An asparagine on a target loop, hydrogen-bonded to glutamates of the heavy chain, was the most distinctive feature of the starting complex. The target was a YDG domain-containing protein from Polynucleobacter paneuropaeus, and the binder an antibody Fv. Nothing was measured in a lab: every structure and outcome here was computed.

Target sequence: TLTVTGSTAVDKVYDGSLTVTISGGSLVGVVGTDDVSLNQAGNFSQTNVGLNLVVTAANTLSGAAAGNYTITQPTDLTASITPK

Starting binder: VH: EVKLHQSGAELVNPGASVKISCKAPGYTSSSYVIEWVKQRPGHGLEWIGEIRMYNLETNYNEKFKDKATFTADTSSNTAYMQLSSLTSDDSAVYYCAKGPRIYWGQGTTVTVSS VL: DIELTQSPSSMYASLGERVTITCKASQDIHDNLNWFQQKPGKSPKTLIYHTDNLLDGVPSRFSGSGSGQDYSLIISSLEFEDMGIYYCLQNLELPLTFGGGTKLELK

Modelled complex:
Amino acid sequence: TLTVTGSTAVDKVYDGSLTVTISGGSLVGVVGTDDVSLNQAGNFSQTNVGLNLVVTAANTLSGAAAGNYTITQPTDLTASITPK
Amino acid sequence: EVKLHQSGAELVNPGASVKISCKAPGYTSSSYVIEWVKQRPGHGLEWIGEIRMYNLETNYNEKFKDKATFTADTSSNTAYMQLSSLTSDDSAVYYCAKGPRIYWGQGTTVTVSS
Amino acid sequence: DIELTQSPSSMYASLGERVTITCKASQDIHDNLNWFQQKPGKSPKTLIYHTDNLLDGVPSRFSGSGSGQDYSLIISSLEFEDMGIYYCLQNLELPLTFGGGTKLELK
């Protein structure tokens, strides 16, 4: 199982969607030089404006070796939605 | 289960400063916020401010901007709040809390001798 | 600043009784309302975030509801261990603000 370190969820201005940009994450636990890459994704639990909201990570793996791994999602992610 | 560990109780003289620490568990993402809260009998709960751990951005309640200063050591997942120019009004229990689901530290009692 | 007004400020209730505690905001806070419990001499314990989401480990007898300016914490069947003070907290805008608390005592 791989873990992800350094993830940052990015604040956004209200746009009516649940989507959030997650960046900066790095895989931990990759064996040797295996070809596995992190695809960062996540969602807010709400579309409404609010501060320091829960962001649920939904990262995926890609690459030739990706099928040999599972991923543990980061759980501390937070970001804000500000008024348009 | 998230456990925040705050530094121990402080007994201090008027006019002094005190620095309270709040340590989050290891392996925690840096994308979290530490809130600081004051509790006194008869005054309820007051938000002092916050520090965003990934970039050390701070927001202070205007009421406390000249009283509290937030810093952090990201390598140890530890946030700090320094309280300056202490008076009897600063005697309280101080909490840190970790967002977004709001997990609380055990509290740090500061007593300013009169 | 957004003001949160809790009602009642204190109350007595019997074991097994349904308890409702309210929190009224001075403006629409768009479901950005959290509830926590504090027992004497202990640190707060968060029960609910974003109006109606229970934290892991919180008994299912606790629930939250509301919208706009009006929010409620509900205990469906009061247990002995539920004594304490309940607070609401808004996270729509800075400064973050708390309700004044509701002290819950057993009859």
């Amino acid at each position: 199982t791989l873990t992800v370190t350094g993830s940052t969820a990015v604040d956004k201005v209200y746009d009516g969607s649940l989507t959030v940009t997650i960046s900066g994450g790095s895989l931990v636990g990759v064996v040797g030089t295996d070809d596995v890459s992190l695809n960062q994704a996540g969602n807010f639990s709400q579309t409404n404006v609010g501060l320091n909201l829960v962001v649920t990570a939904a990262n995926t793996l890609s690459g030739a070796a990706a099928g040999n791994y599972t991923i543990t999602q980061p759980t501390d992610l937070t970001a804000s939605i500000t008024p348009k | 289960e998230v456990k925040l560990h705050q530094s121990g109780a402080e007994l201090v003289n008027p006019g002094a400063s005190v620095k309270i620490s709040c340590k989050a568990p290891g392996y925690t993402s840096s994308s979290y916020v530490i809130e600081w809260v004051k509790q006194r009998p008869g005054h309820g709960l007051e938000w002092i401010g916050e520090i965003r751990m990934y970039n050390l951005e701070t927001n202070y309640n205007e009421k406390f901007k000249d009283k509290a200063t937030f810093t952090a050591d990201t390598s140890s997942n530890t946030a700090y709040m320094q309280l300056s120019s202490l008076t009897s009004d600063d005697s309280a229990v101080y909490y840190c809390a970790k967002g977004p689901r709001i997990y609380w530290g055990q509290g740090t009692t500061v007593t300013v001798s009169s | 600043d957004i003001e949160l007004t809790q009602s009642p400020s204190s109350m007595y209730a019997s074991l097994g009784e349904r308890v409702t505690i309210t929190c009224k905001a001075s403006q629409d806070i768009h479901d950005n309302l959290n509830w926590f419990q504090q027992k004497p001499g202990k640190s707060p314990k968060t029960l609910i975030y974003h109006t109606d989401n229970l934290l892991d480990g919180v008994p299912s007898r606790f629930s939250g509801s509301g919208s706009g300016q009006d929010y409620s914490l509900i205990i469906s069947s009061l247990e002995f261990e539920d004594m304490g003070i309940y607070y609401c907290l808004q996270n729509l805008e800075l400064p973050l603000t708390f309700g004044g608390g509701t002290k819950l005592e057993l009859k």

H: and L: mark the binder's heavy and light chains, each numbered sequentially, and unprefixed residues are the target's. That asparagine, N52, met H:E35 and H:E50. H:R52 formed a salt bridge with D11, and H:K98 with D76, while the light chain lay along Q46 to L51. Each trial was built on, and compared with, the best design so far, the incumbent.

Trial 1 made the substitution H:S29Y in CDR-H1, which seemed binding-neutral in the prediction. The serine had only grazed S7, D76 and L77. Tyrosine packed on T5, and H:S31 picked up contacts with S7 and T8, but the starting design remained the incumbent.

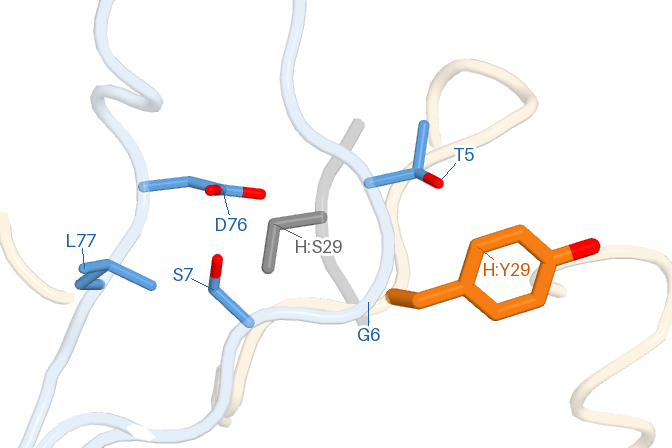
H:S29Y near T5, G6, S7, D76 and L77, with the old side chain gray, the new one orange and target residues blue. These views use one predicted model apiece and draw its polar contacts as dashes; the discussion ignores those that don't recur across predictions.

In trial 2, the L:L94Y change in CDR-L3 was predicted to help binding, and it was carried forward. Both side chains packed on L51, but the broad ring may have covered that leucine better. Elsewhere, H:R52 gained a hydrogen bond to S80 and H:S31 packed on T8.

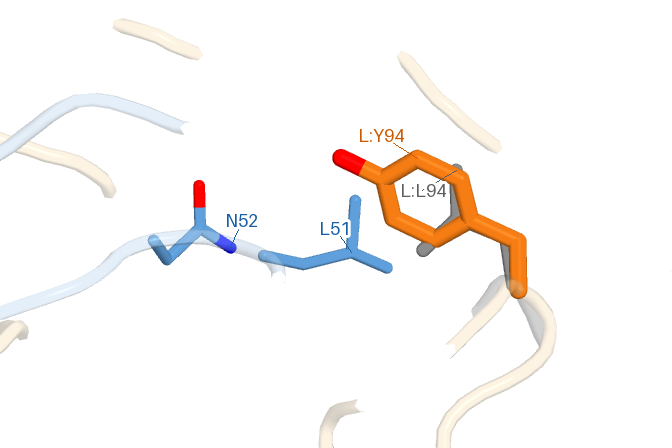
L:L94Y beside L51 and N52.

Carrying H:G99D, L:L33V and the reversion L:Y94L, the trial 3 binder matched the incumbent in predicted strength and was not kept. In CDR-H3, glycine had barely reached D76, whereas aspartate packed on N52 and hydrogen-bonded to it. L:94 still touched L51, L:33 stayed off the target, and the H:R52 bond to S80 disappeared. The new N52 contacts may have offset losing the tyrosine.

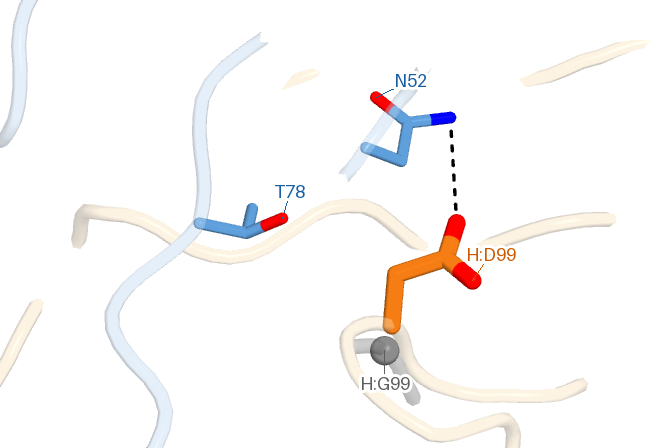
H:G99D with N52 and T78.

Trial 4 combined H:G99A, L:L92Y and L:E93D, with no apparent effect on predicted binding. Alanine packed on N52. In CDR-L3, tyrosine took over leucine's packing on V49, and the shorter acid still only brushed L51. The S80 bond vanished here too, so it was evidently dispensable.

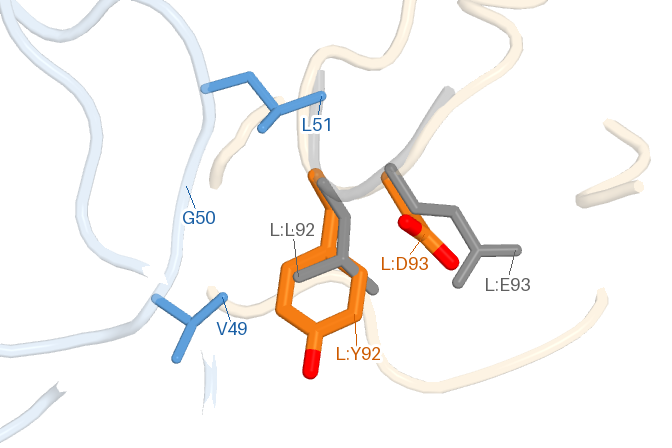
L:L92Y and L:E93D along V49, G50 and L51.

The H:S29H change in trial 5 was neutral for computed binding. Where serine had skimmed S7, histidine packed on T5 and made a backbone hydrogen bond with G6. Again, reaching this edge of the site earned nothing.

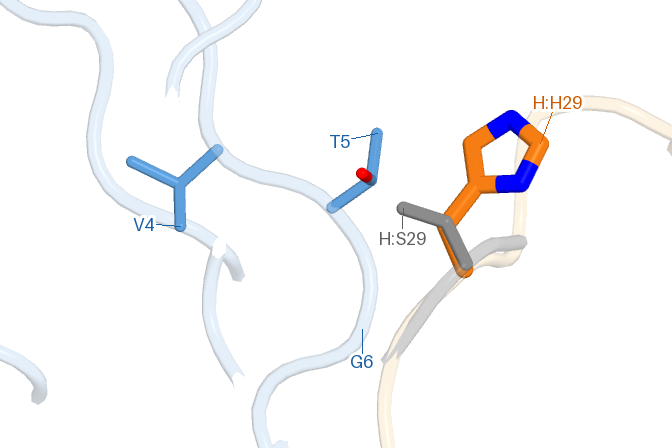
H:S29H near V4, T5 and G6.

With H:S29F, H:V33Q and L:L96D, trial 6 gave a far weaker predicted interaction than the incumbent. Phenylalanine made no steady contact. At H:33 in CDR-H1, valine had lightly touched N52 and T78, whereas glutamine packed on the first and hydrogen-bonded to the second. Meanwhile H:E35 lost its bond to N52. The longer side chain may have disturbed that pocket, or the new CDR-L3 charge may have suited nearby L51 poorly. Neither was tested alone.

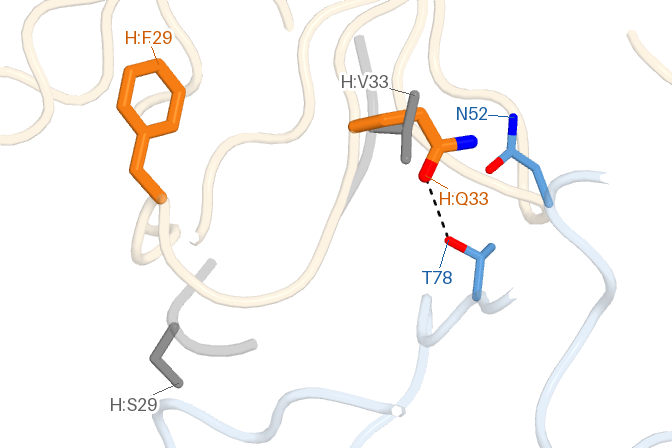
H:S29F and H:V33Q with N52 and T78, the old binder laid onto the new pose.

Trial 7 brought L:H30L, L:N32Q and L:L92V, which together appeared to improve predicted binding and became the incumbent. In CDR-L1, leucine kept histidine's packing on N48 and added a hydrogen bond through its own backbone. Glutamine preserved asparagine's bonds to Q46 and the V49 backbone, and also packed on V49 and G50, plausibly thanks to its extra methylene. Valine still touched V49. The loop seemed more closely held, though no single substitution could be credited.

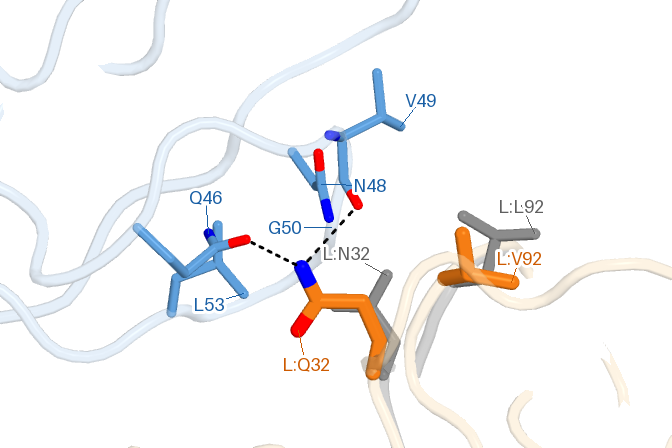
L:N32Q and L:L92V with Q46, N48, V49, G50 and L53.

In trial 8, H:S30T, H:E57K and L:V92L left expected binding unchanged. In CDR-H1, threonine turned serine's glancing contacts into a hydrogen bond with the S7 backbone. The CDR-H2 charge reversal made no steady contact. Leucine packed on V49 as valine had, suggesting that either would serve.

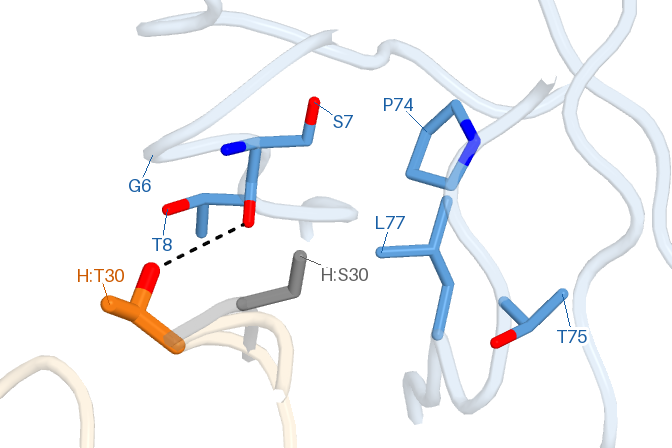
H:S30T near G6, S7, T8, P74, T75 and L77.

Carrying H:T28D in CDR-H1, the trial 9 binder was predicted to hold the target about as well as the incumbent. Threonine had lain loosely against D76. Aspartate instead made a backbone-to-backbone bond with G6, which did not directly involve its charge.

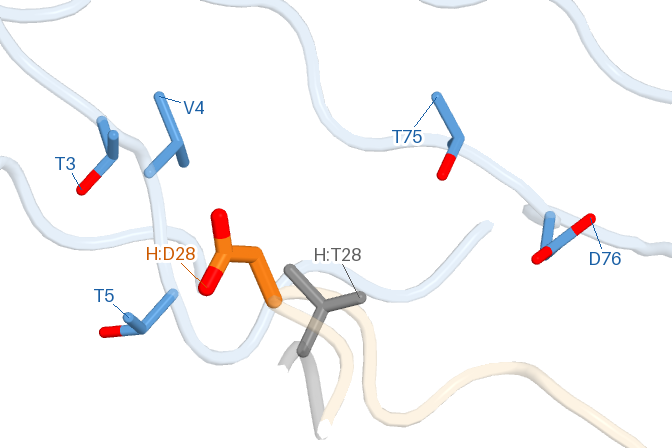
H:T28D with T3, V4, T5, T75 and D76.

Trial 10 tested H:S30T, H:S31D and L:L94's tyrosine replaced by glutamine (L:Y94Q), and looked neutral in the prediction. Threonine only brushed G6 and S7. Aspartate kept serine's packing on T8 but lost its bonds to S7 and T78, while glutamine still packed on L51. Possibly in compensation, H:R52 bonded to the backbones of A9 and T78, and H:R101 formed a salt bridge with D76.

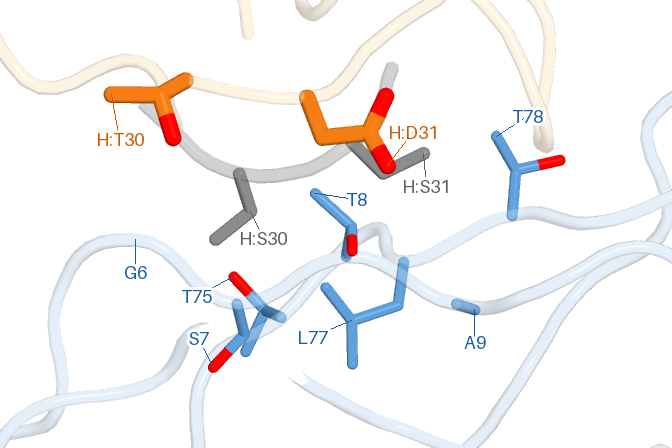
H:S31D and H:S30T near S7, T8, A9, L77 and T78.

H:S30T alone, in trial 11, made no difference to modelled binding. Serine had grazed S7, P74 and L77, and threonine had no steady contact, so its bond in trial 8 was not dependable.

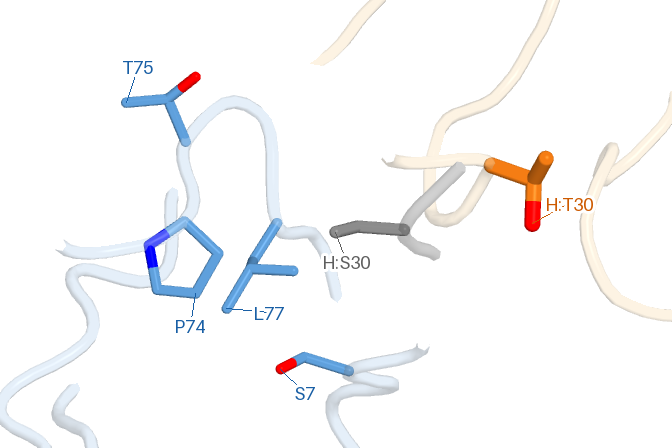
H:S30T with S7, P74, T75 and L77.

With L:E93P, the predicted interaction in trial 12 was far weaker than the incumbent's. Proline, like glutamate, hardly touched L51, but both L:Q32 and L:V92 lost their packing on V49. Proline restricts the backbone and lacks an amide hydrogen, so it probably distorted CDR-L3. Aspartate had been tolerated here, which fitted that reading.

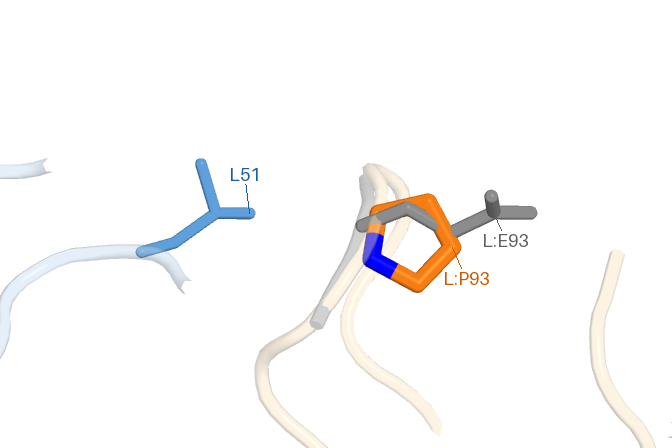
L:E93P beside L51.

Trial 13 tried H:S29Y on the current incumbent, and it seemed neutral for predicted binding. Serine had skimmed G6, and this time tyrosine found no steady partner.

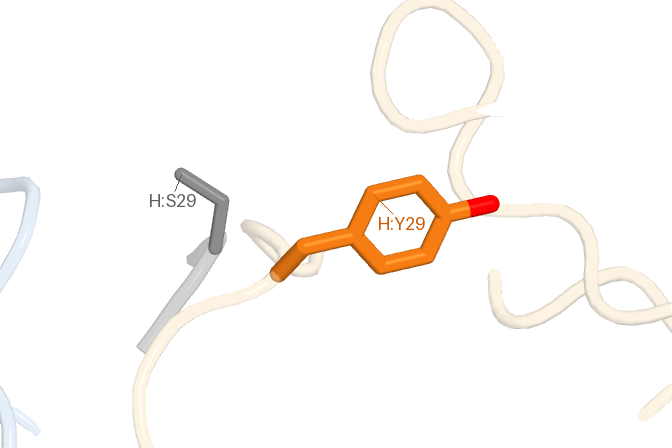
H:S29Y, with no target residue close enough to be drawn.

The H:S31L, H:V33H and H:G99N changes in trial 14 hurt predicted binding severely. Previously H:S31 had bonded to S7 and T78, H:V33 had packed on N52, and H:G99 had grazed D76. The new complex could not be placed reliably, so its contacts explained nothing. Crowding near N52 and T78 was one possibility, as all three side chains grew.

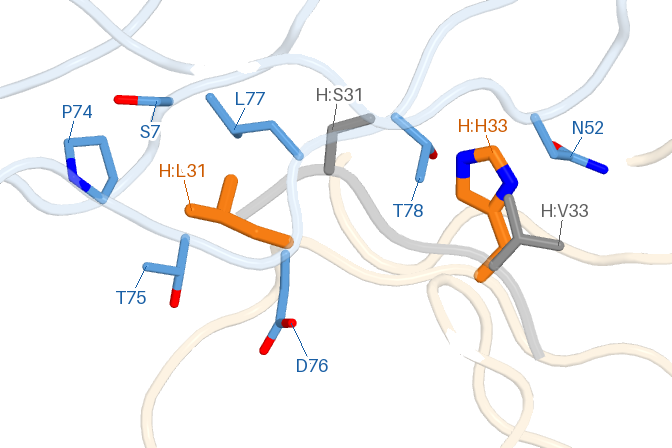
H:S31L and H:V33H with S7, N52, D76, L77 and T78.

Carrying L:N91Q in CDR-L3, the trial 15 binder equalled the incumbent in expected strength. Glutamine reproduced asparagine's hydrogen bonds to the L51 backbone, so either amide appeared to fit.

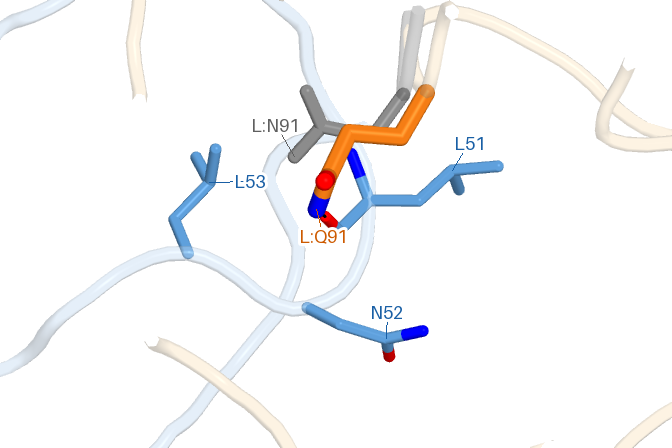
L:N91Q with L51, N52 and L53.

Trial 16 combined H:S30T, H:L56R and H:G99S, which improved predicted binding and were carried forward. Serine packed on N52, which glycine had not, while H:Y27 gained packing on D76 and H:R101 a salt bridge to it. Neither the threonine nor the CDR-H2 arginine touched the target steadily. Since H:S30T alone had been neutral, the other substitutions were likelier contributors. However, alanine and aspartate at H:99 had also reached N52 without a net gain, so the cause stayed unresolved.

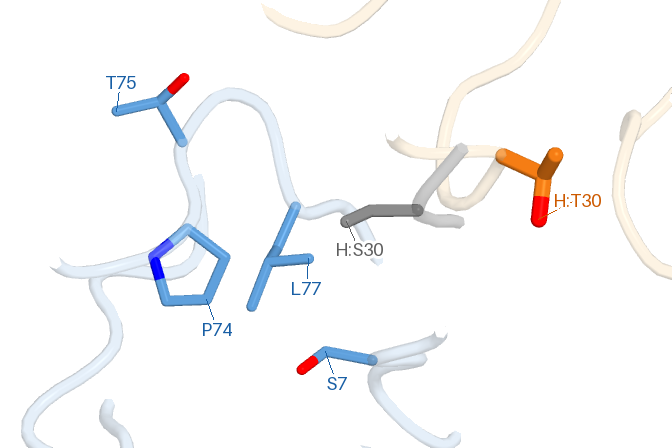
H:S30T near S7, P74, T75 and L77.

In trial 17, the H:S29Q change was neutral for computed binding and was not kept. Glutamine replaced serine's faint contacts with hydrogen bonds to the backbones of V4 and S7, but these peripheral additions brought no benefit.

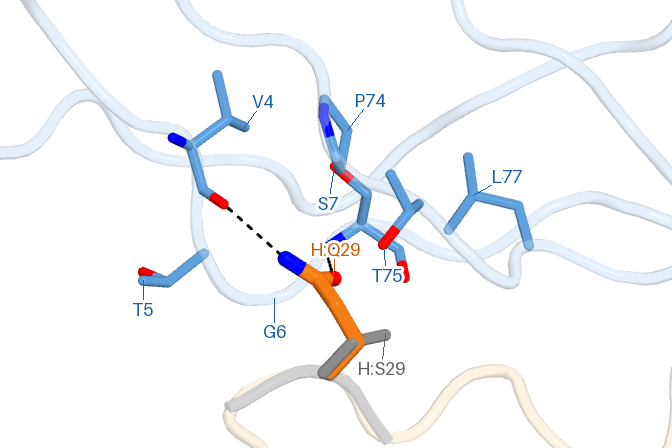
H:S29Q with V4, T5, G6, S7, P74, T75 and L77.

The best design overall came from trial 16 and was predicted to bind far better than the start, with a confidently modelled interface. It carried H:S30T, H:L56R, H:G99S, L:H30L, L:N32Q, L:L92V and L:L94Y.

Final binder: VH: EVKLHQSGAELVNPGASVKISCKAPGYTSTSYVIEWVKQRPGHGLEWIGEIRMYNRETNYNEKFKDKATFTADTSSNTAYMQLSSLTSDDSAVYYCAKSPRIYWGQGTTVTVSS VL: DIELTQSPSSMYASLGERVTITCKASQDILDQLNWFQQKPGKSPKTLIYHTDNLLDGVPSRFSGSGSGQDYSLIISSLEFEDMGIYYCLQNVEYPLTFGGGTKLELK

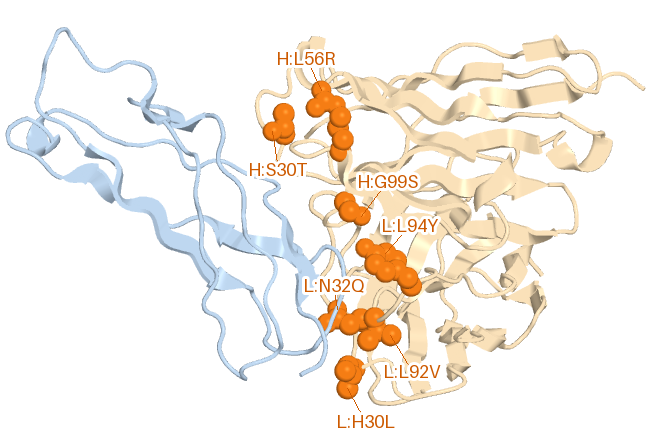
The whole final complex, target pale blue and binder pale orange, with side chains that differ from the start as orange spheres.

The predictions favored a close fit around the target's Q46 to V54 stretch. N52 was held by acidic hydrogen-bond partners at H:E35 and H:E50, with compact neighbours at H:V33 and H:S99. The preceding loop suited amides at L:32 and L:91 for its exposed backbone, with L:H50 on Q46 and hydrophobic side chains at L:30 and L:92. Tyrosine at L:94, over L51, was the only substitution to help on its own, although other residues were tolerated in combinations. L:Y49 and H:P100 covered V54, and the target's acids were met by basic residues: H:R52 for D11, and H:K98 and H:R101 for D76.

The predictions argued most directly against proline at L:93. More tentatively, they disfavored larger residues at H:33, an acid at L:96, and enlarging H:31, H:33 and H:99 together. Extra contacts from H:28 to H:30 offered no predicted gain by themselves.